# Shaping a helical minibinder against an AraC/XylS-type protein

Our target is a protein with an AraC/XylS-type helix-turn-helix domain, from an unclassified Acidobacteriota bacterium.

Target sequence: MELLAMDQRIEKITLMIEENLHRELSLAWLAQAVNLSPSRMRHMFKTEVGITPTQYMQRLRMQRAKELLESTFLQVKEVRCRVGVNDDSHFVQEFKRAYGQTPLRYRTCYLEFMSEHEEFESDSHFRI

We start from a 63-residue minibinder with two helices.

Starting sequence: DERLREEIIEEALQFLKNFQRELERFEEELRKQGASEEEIEREEQKMERAYEKEFKKFIEELQ

Folding the sequences together gives this model.
């Protein structure tokens, strides 16, 4: 059985996306960084990763937002800004699509669950 | 210190639960008035933004 290897250029793009979520990223800039046209990069990325670069970026932004809601009391507006989303309504809609609840309701449910299981006392990364 | 942190988290949770109940009542009132799901979402987001200013102030006063 042979190991499946991801194209090094696509791997570089995933790292660039992960490291720059807080910023607005252009697909043209990502494609240029690996010497591909945007169209070619989008196609190769989808083939290798299974979703488009835009969908991948959005998924990571929502995952980072979830982590911030779980570990801080940052306002939802502040969480949105930290993950590079500029529009309040868009952020709430996309978060709700990803996790089934608005960001505020998600935080409430998460904190309630953690409180009922006494996990706050062992969770040293929660920042107040 | 850890006891204080836990107390702050418990106060924050109670604040958020109270707000969640207010949102549910507001959502029900809007539905009774015939509001669309889009209208309800817009009005709830406005309430959430206003309430988060109060939440931030509340948390800051506990610290």
């Amino acid at each position: 059985m042979e190991l499946l290897a991801m194209d090094q250029r696509i791997e570089k793009i995933t790292l660039m996306i992960e490291e720059n979520l807080h910023r607005e990223l252009s697909l043209a800039w990502l494609a240029q960084a690996v010497n591909l046209s945007p169209s070619r990069m989008r196609h190769m990325f989808k083939t290798e990763v299974g979703i488009t670069p835009t969908q991948y970026m959005q998924r990571l932004r929502m995952q980072r937002a979830k982590e911030l809601l779980e570990s801080t009391f940052l306002q939802v507006k502040e969480v949105r800004c930290r993950v590079g989303v500029n529009d309040d309504s868009h952020f709430v809609q996309e978060f709700k699509r990803a996790y089934g609840q608005t960001p505020l309701r998600y935080r409430t449910c998460y904190l309630e669950f953690m409180s009922e299981h006494e996990e706050f006392e062992s969770d040293s990364h929660f920042r107040i | 210190d850890e006891r204080l942190r836990e107390e702050i988290i418990e106060e924050a949770l109670q604040f958020l639960k109270n707000f969640q109940r207010e949102l549910e009542r507001f959502e029900e009132e809007l539905r009774k008035q015939g509001a669309s799901e889009e209208e309800i979402e817009r009005e709830e987001q406005k309430m959430e933004r206003a309430y988060e200013k109060e939440f931030k102030k509340f948390i800051e006063e506990l610290q």

The site combines the target's helices, bearing Leu104, Arg105, Thr108 and Leu111, with loops bearing Phe73, Gln75, Phe126 and Ile128. Every structure and binding outcome here is a computer prediction, with nothing measured. Each variant is compared with the parent sequence, our best design so far.

## 1. Glu10Arg

We begin with Glu10Arg, which ranks level with the parent sequence. Neither side chain at this first-helix position keeps a steady hold on the target, which may be why reversing the charge matters so little. We keep glutamate.

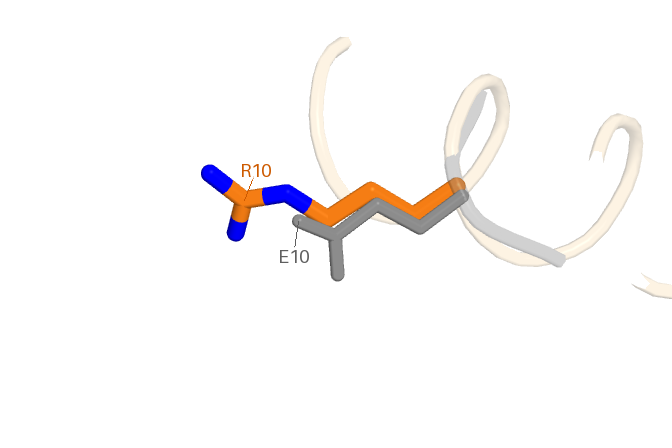
Glu10Arg, with no target residue near enough to draw; close-ups show old side chains in gray, new ones in orange and target residues in blue. In every panel, a dashed line is a polar contact in that particular model; the discussion ignores those that don't recur across predictions.

## 2. Ala35Leu

Ala35Leu also leaves the ranking essentially unchanged. In the loop between the binder's helices, neither residue settles against the target. Elsewhere, binder Glu10 gains a hydrogen bond to target Ser115, without evident benefit. Alanine stays.

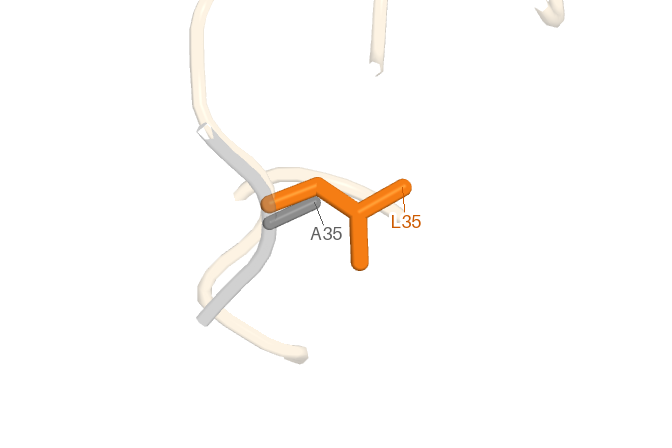
Ala35Leu, with no target residue within drawing distance.

## 3. Glu44Arg

With Glu44Arg, the variant is expected to be a much weaker binder. The glutamate, on the second helix, forms a salt bridge with target Arg105. Arginine would set positive charge against positive charge, a plausible reason why no reliable complex emerges. We discard it.

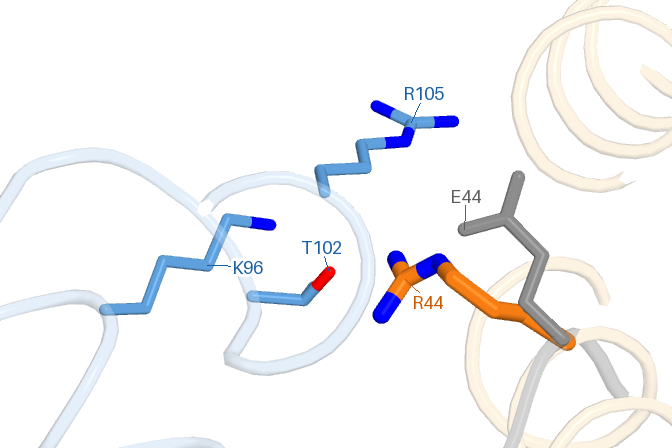
Glu44Arg laid onto the parent's pose, with target Lys96, Thr102 and Arg105.

## 4. Glu10Arg, Lys17Leu and Lys53Asp

Together, Glu10Arg, Lys17Leu and Lys53Asp rank higher. On the first helix, position 17 trades a salt bridge with target Glu112 for leucine packing against Thr108. On the second, Lys53 only grazes target Gln75, whereas aspartate hydrogen-bonds to it and pairs with the positive Lys77. Binder Glu48 also gains a hydrogen bond to target Thr102, while binder Gln45 stops packing against Ser89.

Arg10 still has no steady partner and was neutral alone, so the other two edits are likelier contributors, though we cannot separate them. All three enter the parent sequence.

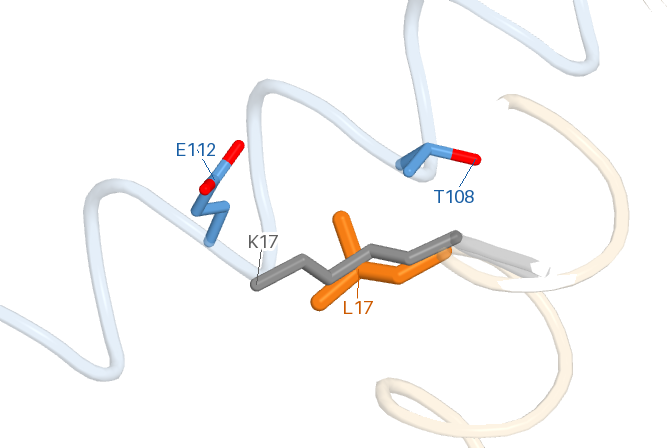
Lys17Leu, with target Thr108 and Glu112.

## 5. Ala12Arg, Glu48Leu and Glu52Tyr

The combination of Ala12Arg, Glu48Leu and Glu52Tyr ranks far lower, with no dependable binding arrangement. In the parent sequence, little Ala12 rests against target Phe73, and Glu48 bonds to Thr102 while touching Leu104. Glu52 nestles against target Gln75 and Val76 and hydrogen-bonds to the backbone of Val76 and Lys77. Crowding or lost hydrogen bonds could each be responsible. We keep none of these edits.

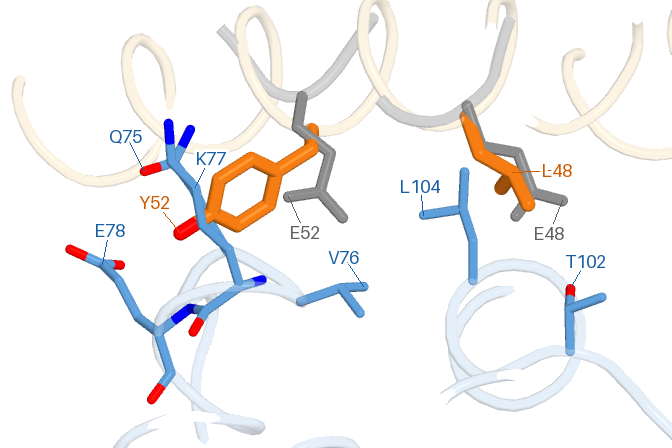
Glu52Tyr and Glu48Leu overlaid on the parent's pose, with target Gln75, Val76, Lys77, Glu78, Thr102 and Leu104.

## 6. Leu17Pro

Leu17Pro is expected to make a far weaker binder. Leucine lies against target Thr108, but the proline variant cannot be placed with confidence. Proline lacks the backbone hydrogen that a helix needs, so it probably distorts the first helix as well as removing that contact. Leucine remains.

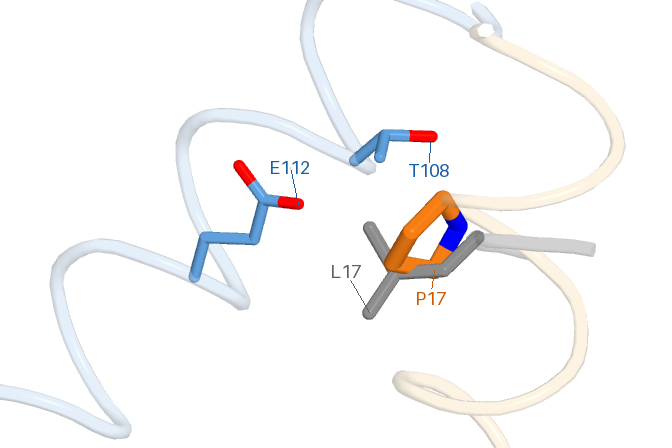
Leu17Pro, with target Thr108 and Glu112.

## 7. Ile9Ser, Leu13Phe and Gln45Arg

Next come Ile9Ser, Leu13Phe and Gln45Arg, which together rank much lower. Binder Ile9 sits among target Phe73, Phe120 and Phe126, Leu13 meets Leu111 and Glu112, and Gln45 bonds to Ser89 and touches Val92. Serine would leave an aromatic patch poorly covered, while the two larger replacements might crowd their neighbors. With no convincing complex to inspect, we cannot single out a cause, and the parent sequence stands.

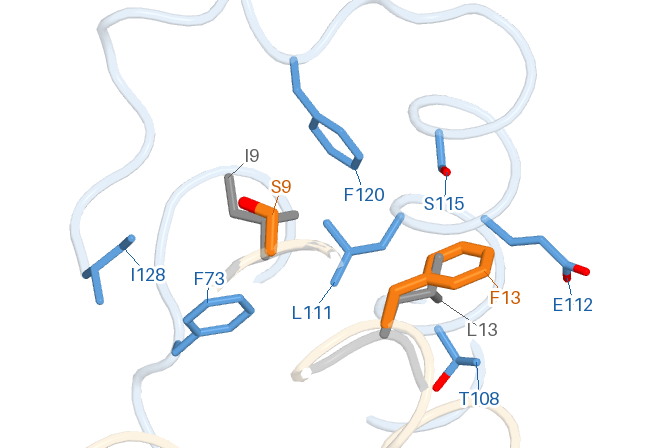
Leu13Phe and Ile9Ser laid onto the parent's pose, with target Phe73, Thr108, Leu111, Glu112, Ser115, Phe120 and Ile128.

## 8. Glu11Lys

Glu11Lys ranks about the same. This first-helix position has no lasting target contact with either charge, so it seems to contribute little to the interface. We leave it as glutamate.

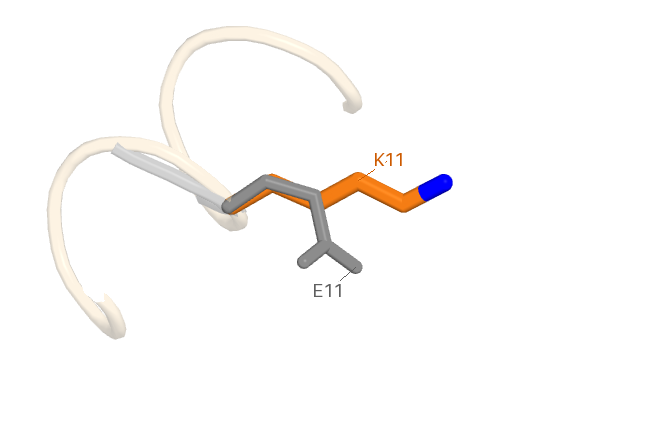
Glu11Lys, with no target residue close enough to show.

## 9. Phe55Trp

Phe55Trp gives a variant that is expected to be a stronger binder. Phenylalanine, on the second helix, touches only target Phe73. Tryptophan keeps that contact, reaches Gln75 and Arg107, and hydrogen-bonds to the backbone of Phe73. Its broader ring and its ring NH, a donor that phenylalanine lacks, plausibly explain the gain.

Binder Ile8 takes over from Ile9 against Phe73, and binder Glu27 and Glu44 lose their salt bridges to target Arg105. So the trouble with Glu44Arg probably went beyond a missing bridge. Trp55 joins the parent sequence.

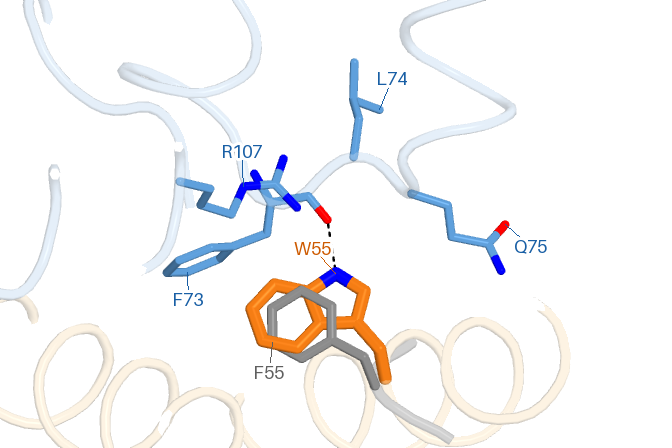
Phe55Trp, with target Phe73, Leu74, Gln75 and Arg107.

## 10. Ile8Val, Leu13Val and Glu52Thr

When Ile8Val, Leu13Val and Glu52Thr come together, the variant ranks far lower and has no trustworthy pose. Each edit shortens a contacting side chain: Ile8 against target Phe73 and Ile128, Leu13 against Leu111 and Glu112, and Glu52 along Gln75 and Val76. Lost reach may be the problem, and valine and threonine also suit helices less well than leucine and glutamate. We drop all three.

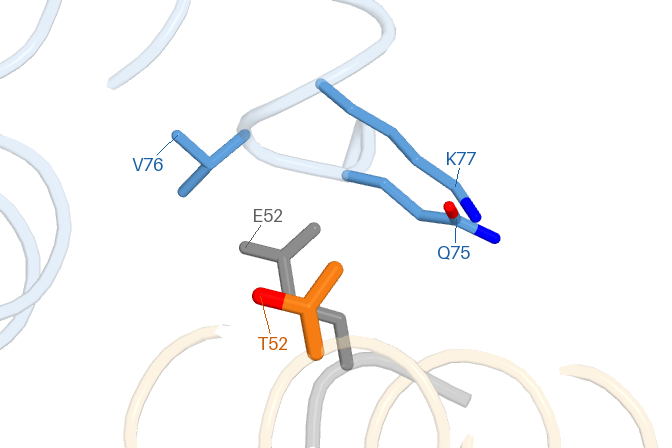
Glu52Thr, with target Gln75, Val76 and Lys77.

## 11. Leu17Val

Leu17Val is expected to be a weaker binder. Where leucine packs against target Thr108, the shorter valine only brushes Thr108 and Glu112. Being nonpolar is apparently not enough here; reach and helix preference probably count too. The parent sequence keeps leucine.

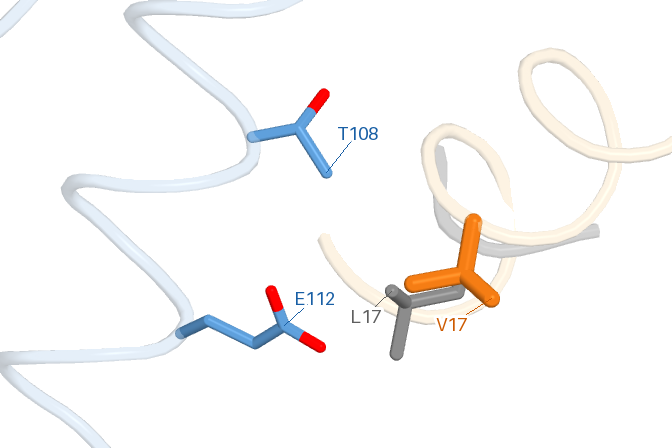
Leu17Val, with target Thr108 and Glu112.

## 12. Glu6Ala, Gln20Val and Glu41Asp

The variant carrying Glu6Ala, Gln20Val and Glu41Asp ranks higher. On the first helix, position 20 exchanges a hydrogen bond to target Arg105 for nonpolar packing against Thr108. Position 6 skims target Phe120 before and after, though alanine removes a negative charge from the vicinity of target Glu121. On the second helix, Asp41 preserves the salt bridge to target Lys96.

Binder Glu27 and Glu44 also regain their bridges to Arg105, and Glu48 its bond to Thr102. No single edit can claim the improvement, and all three go forward.

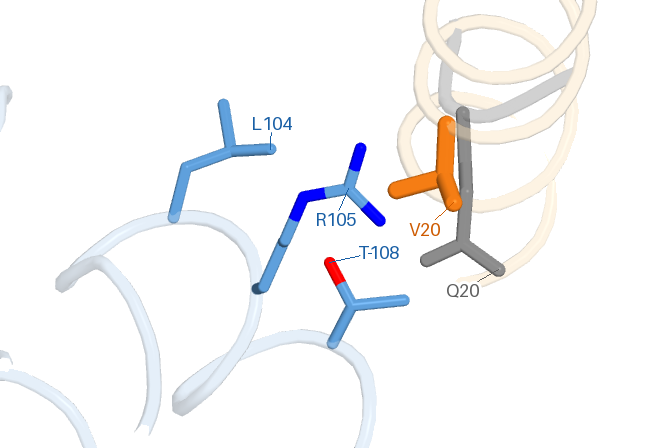
Gln20Val, with target Leu104, Arg105 and Thr108.

## 13. Arg5Lys, Arg21Lys and Arg49Gln

Arg5Lys, Arg21Lys and Arg49Gln together rank alongside the parent sequence. Lys5 keeps arginine's contact with target Ile128, adds Phe126, and bonds to the backbone of Asp123 and Phe126. Position 21 stays without a partner, while Gln49 loosens the contact with target Asp88. Gains and losses may cancel, or may all be minor. We retain the arginines.

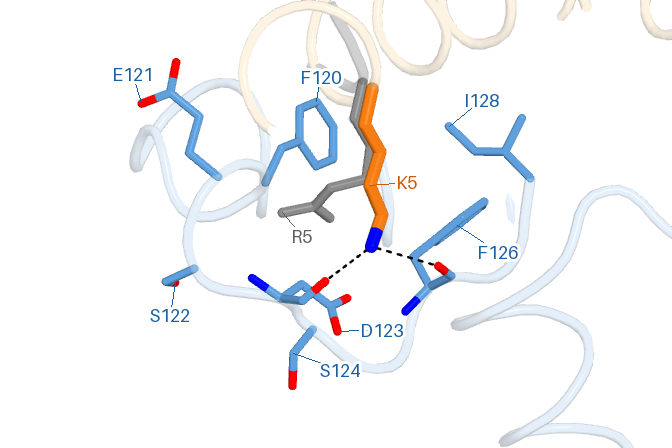
Arg5Lys, with target Phe120, Glu121, Ser122, Asp123, Ser124, Phe126 and Ile128.

## 14. Arg10Gln

For Arg10Gln, the ranking holds steady. Glutamine hydrogen-bonds to target Ser115, where arginine has no stable contact. The bond may simply replace one with water, which would fit the similar showing of glutamate, arginine and glutamine here. Arginine stays.

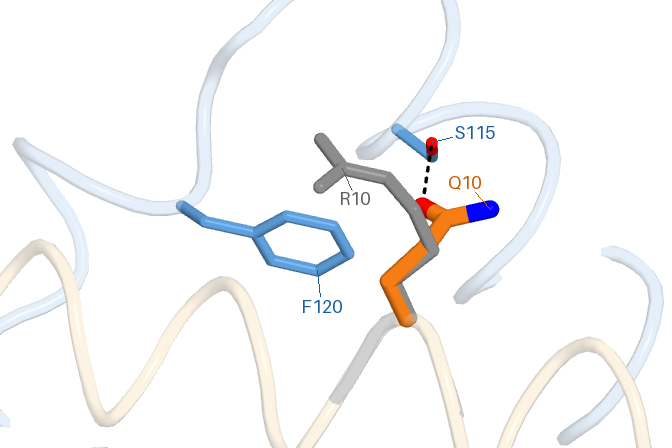
Arg10Gln, with target Ser115 and Phe120.

## 15. Gln45His

Gln45His ranks neither clearly higher nor lower. On the second helix, histidine keeps glutamine's contact with target Val92 and adds Asp88. Either midsized polar side chain seems to fit, and we keep glutamine.

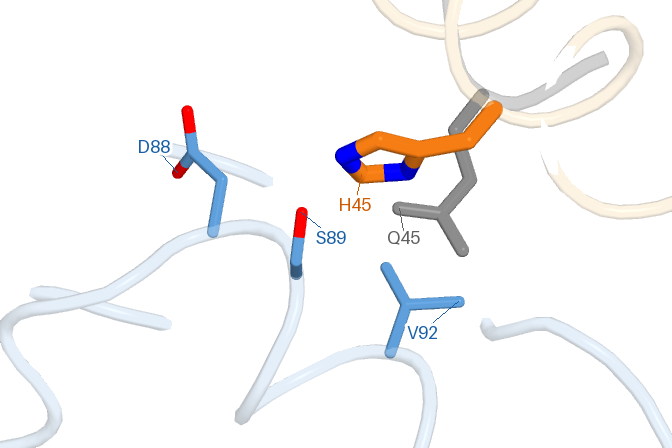
Gln45His, with target Asp88, Ser89 and Val92.

## 16. Ala6Met, Ala12Arg and Glu52Gly

With Ala6Met, Ala12Arg and Glu52Gly, we get a variant expected to be a much weaker binder. Ala6 hardly reaches target Phe120, but Ala12 lies against Phe73, where arginine may not fit. Glycine removes the side chain that engages target Gln75, Val76 and Lys77, and may loosen the second helix. No credible complex appears, the blame cannot be divided, and the edits are dropped.

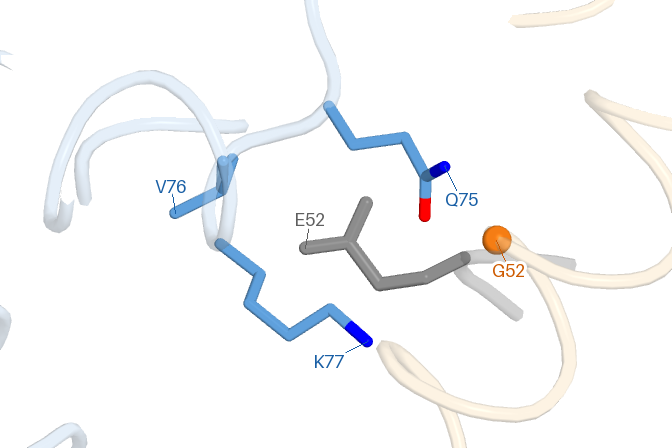
Glu52Gly, with target Gln75, Val76 and Lys77.

## What this target wants

The best design is variant 12, which ranks far higher than the start and has a confidently predicted interface. It carries Glu6Ala, Glu10Arg, Lys17Leu, Gln20Val, Glu41Asp, Lys53Asp and Phe55Trp.

Final sequence: DERLRAEIIREALQFLLNFVRELERFEEELRKQGASEEEIDREEQKMERAYEDEWKKFIEELQ

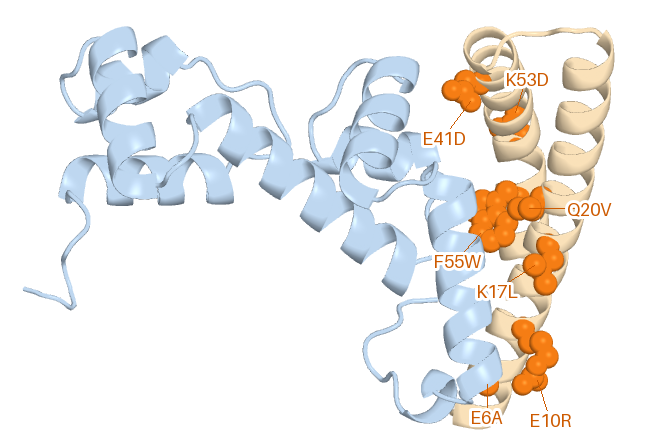
The final complex, with the target pale blue, the binder pale orange and side chains that differ from the start as orange spheres.

The predictions favor a nonpolar face on the binder's first helix. Ile8, Ile9 and a small Ala12 cover target Phe73, Phe120, Phe126 and Ile128, while Leu13, Leu16, Leu17, Phe19 and Val20 follow the target's helix from Leu104 to Glu112. On the second helix, they favor Trp55, a large aromatic that can also bond to the backbone of target Phe73.

Around that core, the favored design offers acidic side chains: Glu27 and Glu44 for target Arg105, Asp41 for Lys96, Asp53 for Lys77, and Glu48 and Glu52 for hydrogen bonds to Thr102 and the Val76–Lys77 backbone. Binder positions 10, 11, 35 and 45 tolerate the single edits tried.

The predictions argue against arginine at binder position 44 and against proline or valine at 17. They also counsel caution about enlarging Ala12 or replacing Ile8, Ile9, Leu13, Glu48 or Glu52, although those edits appear only in combinations.